User: The target is a DUF6968 domain-containing protein from Mycobacteriaceae.

Target sequence: MDLQFDQPIAEREIERSDGGPDVIVKLGPPRPMNPDLPDAGWYCPYRIESLDAEPLVSFGAGIDGIQAIILSLAKIGDYLNSRTDAGLNFLDMDYCGFLSAKLPPVAPVAGR

Starting nanobody, numbered sequentially: EVQVVESGGGLVQPGGSLRLSCAASGFTLTDINFLLGWYRQAPGNQHERVAIIDRFGITNYPDSVKGRFTISRDNAKNTGYLQMNSLKSEDTAVYYCAATFDSDTPEDYWGQGTQVTVSS

The two are predicted to dock like this:
């Protein structure tokens, strides 16, 4: 299984308040978990660059490619939200604009 | 060490029932990347998926077993199950479970299989 991908299907730049370079999130194309058994599920690779000394490379898994993408986005969100040390922001918001596997505790900013 | 081990296979008459178990170790069924499938293979054929379940409890079955087979899990026992009812001779095969979890590589982990034989 190869987590490498040449062209992301989507990416996002996230600013840091600690003076570091922008964090880059790259989402790769979903792929079959087992090429010999296309029914055996899917994974969606992703990479987070410039947050740590080494890029974080991981994936989300699902019954199909859409579920794998959804889970990858949730895993990215959970990771970025856990990094309170970097002061990450997107479009001047305190959250990075990703879904989370947990309900976002910041959702009620305006009493929402 | 990550393992899944199947059990519960055997010889059964047409119309009978069996419950297969898939005991997991080295990961938990509550894993964020949890995906568990049951597959069968008769001699000379490719593996056929007969059931799959994800971390949210969403399931899928092919038409050949829909209504007869049910996948489930017991997180407390760290074990997946395949309930097979109304068995037919065409269900005779080696049955495998395979699972995915949150690791460094997108791999599925396969058991060694359990034989199910449906015969008069």

All structures and effects on binding here are a prediction model's presumably reasonable guesses, not measurements.

What happens with I to N at position 58 and F to I at position 101 of the nanobody?

Reply: Predicted binding is essentially unchanged, so the starting design stays. In CDR2, I58 rests against target I63, whereas the polar N58 only grazes it. Position 101 in CDR3 hardly reaches target F59 with either side chain.

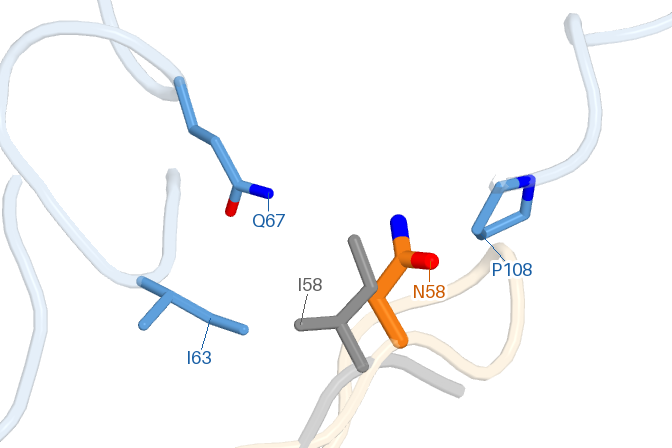
I to N at position 58 near target I63, Q67 and P108, with the old side chain gray, the new orange and the target's residues blue. Each close-up shows one of several predicted models, with close polar atoms joined by dashes; the text goes by what most predictions agree on, which may be fewer bonds.

User: What about F to L at position 34 and D to L at position 108?

Reply: Predicted binding is stronger, making this the best design so far. Position 34 in CDR1 has no steady contact before or after. In CDR3, L108 lies against target M33 as D108 did, and the binder's P106 now reaches M33 too. Leucine may suit that nonpolar methionine better than a charge does, but either substitution could be responsible.

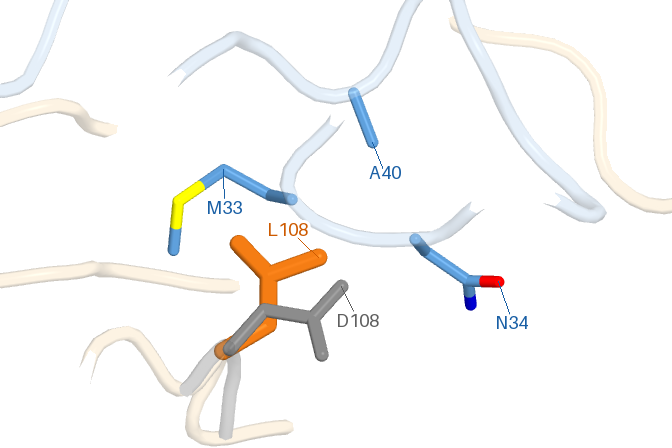
D to L at position 108 beside target M33, N34 and A40.

User: And I to V at position 32, L to M at position 35 and L to Y at position 108?

Reply: This mutant ranks far lower. In CDR1, the shorter V32 keeps target K75 but loses L71 and A101, while M35 trades target I63 for M33. Y108 adds a hydrogen bond to the backbone of target A40, which apparently cannot offset the lost hydrophobic contacts.

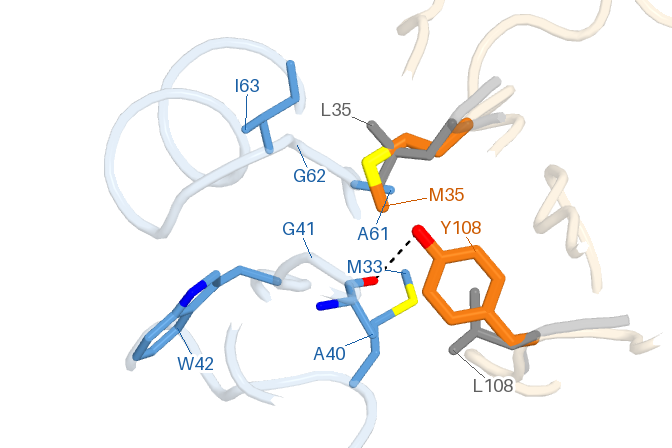
L to M at position 35 and L to Y at position 108, with target M33, A40 and I63.

User: How about N to R at position 33, D to P at position 54 and P to S at position 106?

Reply: Predicted binding is greatly reduced, and the nanobody cannot be placed reliably. Beforehand, N33 hydrogen-bonds to the target strand's backbone at F59 and A61, D54 meets target I63, and P106 nestles among target M1, L3, M33, Y43 and F59. Disturbing any of these could be costly.

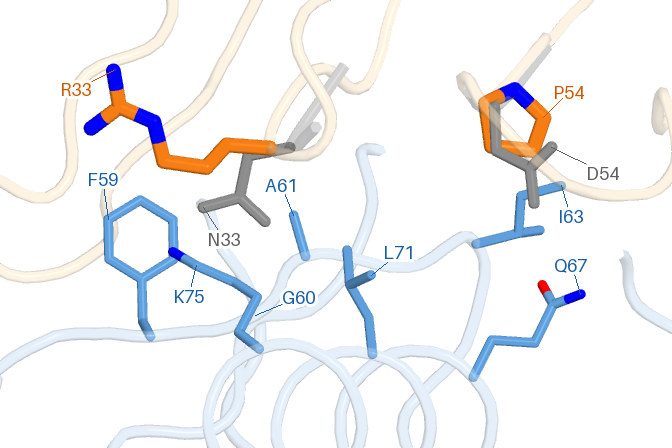
N to R at position 33 and D to P at position 54, laid onto the earlier pose near target F59, A61 and I63.

User: What comes of L to R at position 35, R to S at position 55 and P to G at position 106?

Reply: It ranks far lower, with no trustworthy binding geometry. R55 in CDR2 is peripheral, but L35 fits against target G41, A61, G62 and I63. That uncharged patch probably accommodates arginine poorly, and glycine at 106 removes the proline ring.

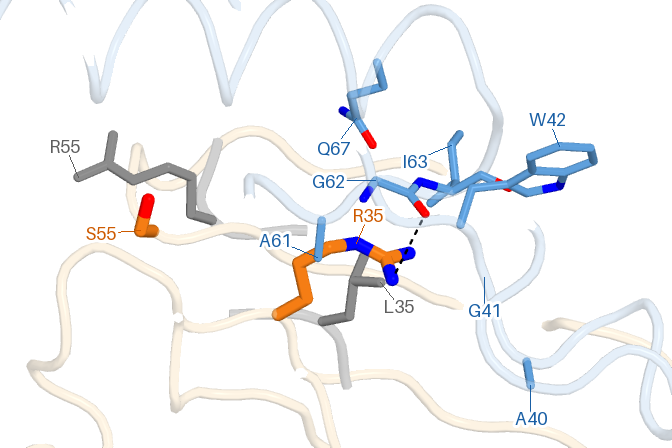
L to R at position 35 and R to S at position 55, with target G41, A61, G62 and I63.

User: And N to I at position 33, T to D at position 105 and L to Q at position 108?

Reply: Predicted binding is weaker. I33 lacks asparagine's amide and loses the hydrogen bonds to target F59 and A61, a plausible cause. D105 loses a faint contact with target F59, while Q108 exchanges target M33 for a hydrogen bond to the A40 backbone.

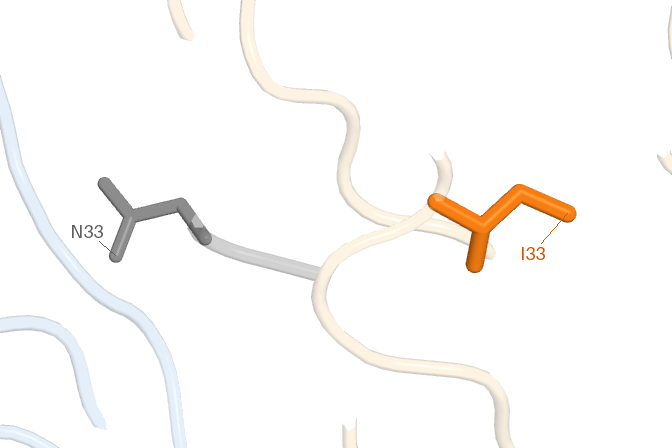
N to I at position 33, with the old binder laid onto the new pose.

User: What about F to L at position 56, S to R at position 103 and D to G at position 104?

Reply: The mutant ranks about the same and is not kept. In CDR2, leucine preserves phenylalanine's contact with target P105. Positions 103 and 104 only skim target F59 and L3 before and after, which may explain their tolerance.

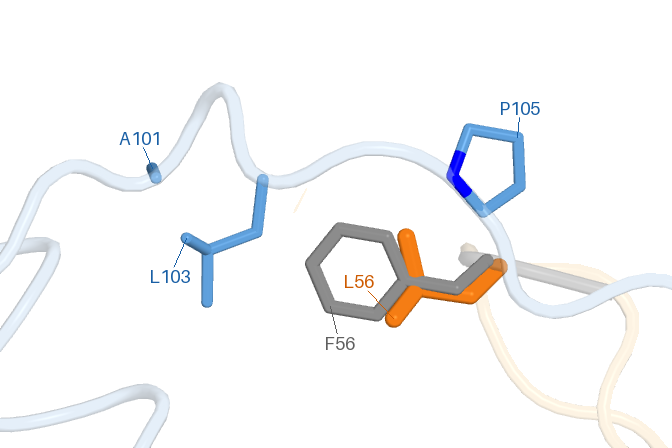
F to L at position 56 near target A101, L103 and P105.

User: How do L to D at position 35 and D to I at position 102 fare?

Reply: Predicted binding is much weaker, and the pose is uncertain. Aspartate brings a charge to leucine's nonpolar site beside target I63, while isoleucine cannot form D102's salt bridge to target K75. Either could account for the drop.

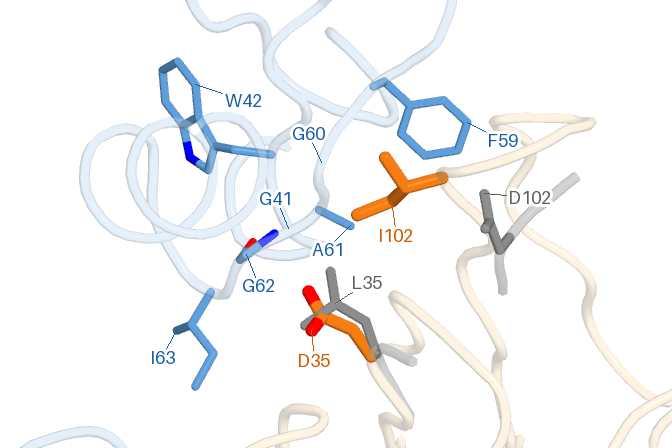
L to D at position 35 and D to I at position 102, laid onto the earlier pose near target G41, F59 and I63.

User: And I to T at position 32, L to F at position 35 and T to D at position 105?

Reply: This ranks far lower, without a dependable pose. Threonine offers less hydrophobic surface where I32 meets the target helix at L71 and K75. Phenylalanine may be too bulky against target G41 and G62. T105 has little contact to lose.

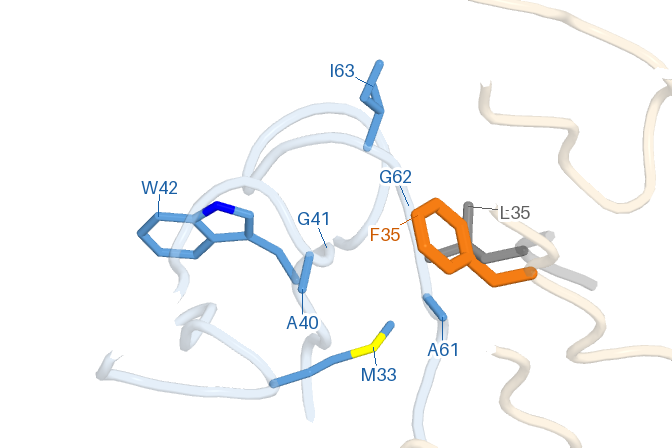
L to F at position 35 among target G41, A61, G62 and I63.

User: What about I to N at position 58 and T to V at position 100?

Reply: Predicted binding is improved, and this becomes the best design so far. V100 keeps threonine's contacts with target M33 and F59, replacing a hydroxyl with a methyl that probably suits these nonpolar neighbors. N58 again loosens the contact with target I63. Its earlier appearance in a neutral mutant points toward valine, without proving it.

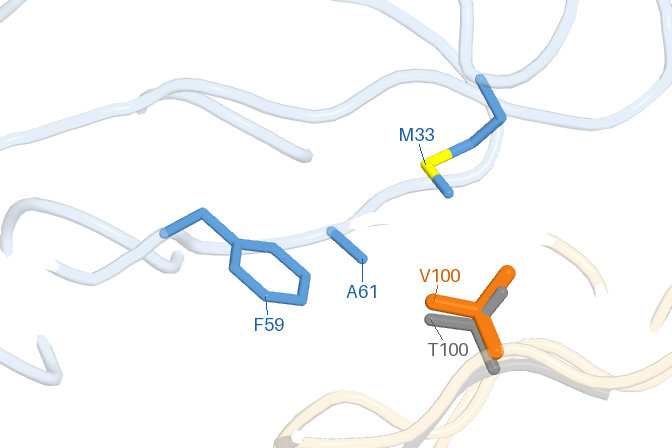
T to V at position 100 beside target M33, F59 and A61.

User: How about I to N at position 52 and N to D at position 58?

Reply: Predicted binding is sharply reduced. I52 in CDR2 presses against target I63, but N52 only brushes it, and the binder's L35 also loses target A61. Position 58 stays marginal. A more polar CDR2 likely covers target I63 poorly.

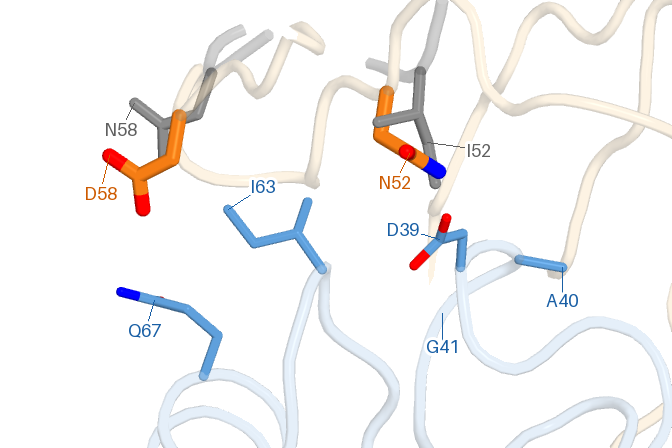
I to N at position 52 and N to D at position 58, with target D39, I63 and Q67.

User: And N to T at position 58 with P to L at position 106?

Reply: The mutant ranks lower. T58 regains target I63, and L106 keeps most of proline's partners. However, I32 leaves target L71 and K75, and N33 loses its hydrogen bond to target F59, suggesting that the nanobody sits differently.

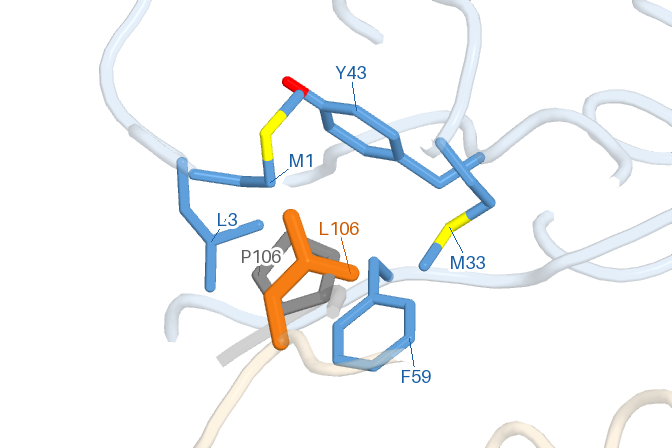
P to L at position 106 among target M1, L3, M33, Y43 and F59.

User: What comes of N to D at position 60, F to I at position 101 and D to G at position 104?

Reply: It ranks higher and is now the best design so far. Before and after, these positions only graze target I63, F59 and L3, respectively, so the contacts do not explain the gain. I101 and G104 each appear in earlier neutral mutants, but nothing isolates D60.

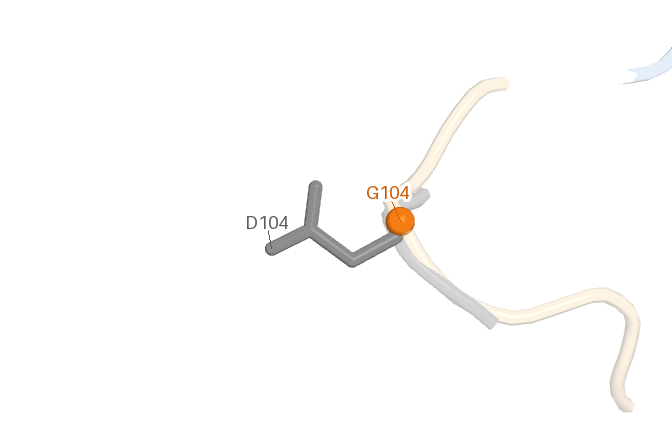
D to G at position 104 of the nanobody.

User: What about S to M at position 103 and P to M at position 106?

Reply: Predicted binding is much weaker. M103 loses serine's slight contact with target F59, yet M106 retains target L3, M33, Y43 and F59 and adds M1. The contacts offer little explanation; perhaps proline's rigid ring shapes CDR3 as flexible methionine cannot.

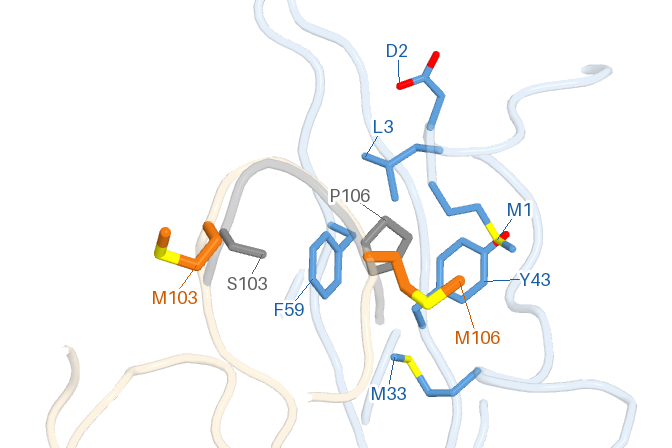
P to M at position 106 and S to M at position 103, with target L3, M33, Y43 and F59.

User: And D to N at position 102, P to Y at position 106 and L to F at position 108?

Reply: This ranks far lower, and its placement is unreliable. N102 lacks the charge for the salt bridge to target K75, and tyrosine may crowd proline's site by target Y43 and F59. L108 has only light contacts beforehand.

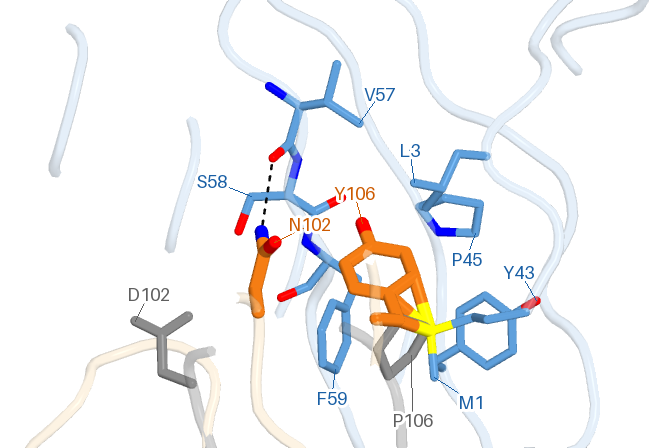
P to Y at position 106 and D to N at position 102, with target L3, Y43 and F59.

User: How about L to N at position 35, P to A at position 106 and L to Y at position 108?

Reply: Predicted binding is greatly reduced, leaving no credible pose. N35 is polar where leucine covers target G62 and I63, and A106 offers less surface to target Y43 and F59. Both plausibly hurt, though the bulkier Y108 may contribute.

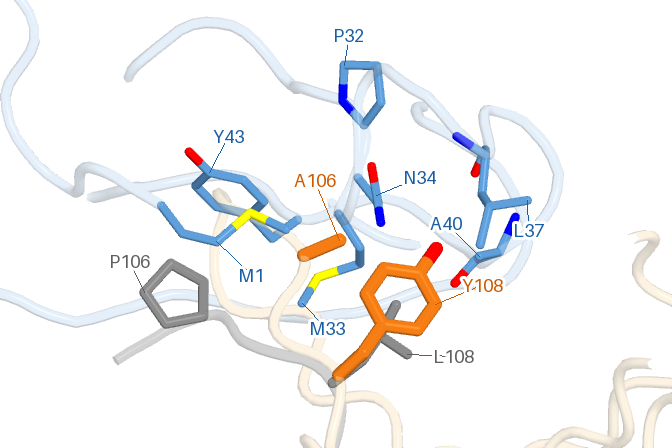
P to A at position 106 and L to Y at position 108, laid onto the earlier pose near target M33, A40 and Y43.

User: And P to A at position 106 with L to G at position 108?

Reply: The mutant ranks far lower and cannot be positioned with confidence, even with L35 intact. Both side chains shrink near target M33, and exchanging proline for alanine while adding a glycine probably loosens CDR3.

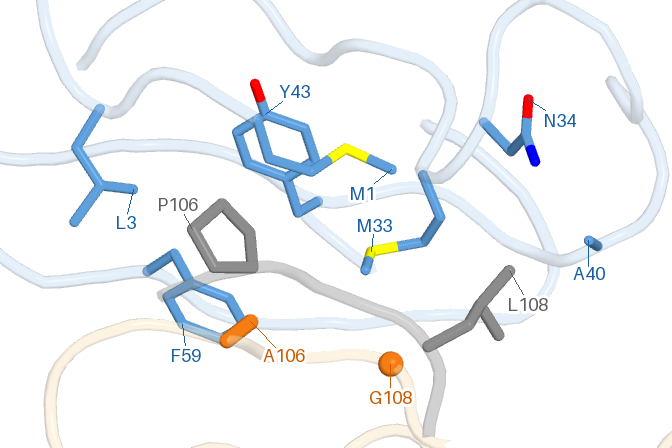
P to A at position 106 and L to G at position 108, laid onto the earlier pose near target M33, Y43 and F59.

User: What about N to I at position 58, V to T at position 100 and L to D at position 108?

Reply: Predicted binding is weaker with these starting residues restored. I58 recovers target I63, while T100 still meets target M33 and D108 only skims it. Greater polarity near that methionine is a possible cause, though the substitutions are not separated.

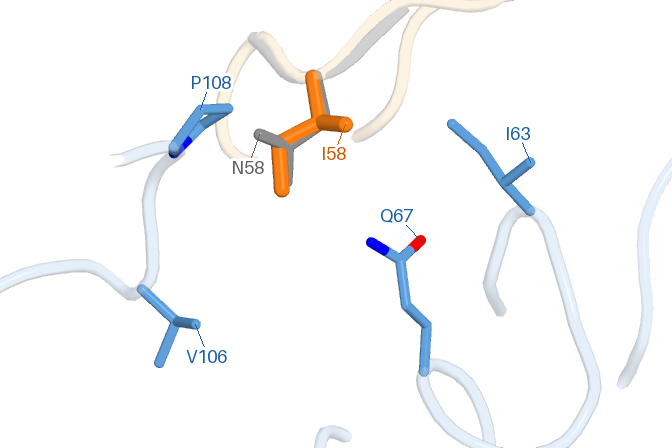
N to I at position 58 near target I63, Q67, V106 and P108.

User: Which design is best overall?

Reply: The one carrying L34, N58, D60, V100, I101, G104 and L108 ranks far higher than the start and has a confidently predicted interface.

Final sequence: EVQVVESGGGLVQPGGSLRLSCAASGFTLTDINLLLGWYRQAPGNQHERVAIIDRFGNTDYPDSVKGRFTISRDNAKNTGYLQMNSLKSEDTAVYYCAAVIDSGTPELYWGQGTQVTVSS

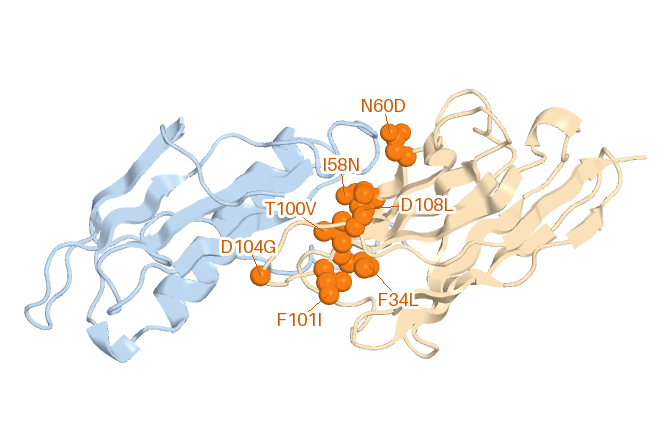
The final complex, with the target pale blue, the binder pale orange and side chains that differ from the start as orange spheres.

User: What does this target want from a binder?

Reply: The predictions favor compact hydrophobic side chains: I32 against target L71 and K75, L35 over target G41 and A61 through I63, I52 on target I63, V100 by target M33, and P106 among target L3, M33, Y43 and F59.

They also favor keeping N33 hydrogen-bonded to the backbone of target F59 and A61, and D102 paired with target K75. Framework residues Y39, H47, R49 and W110 meet the target loop at L37, D39 and A40, although no mutant tests them.

Avoid replacing L35 or P106, even with other hydrophobic residues, since every mutant that does so ranks lower. Polar residues at 32 and 52 also look unfavorable, while peripheral positions such as 58, 101 and 104 leave more room. Because the substitutions come in groups, each of these preferences remains an inference.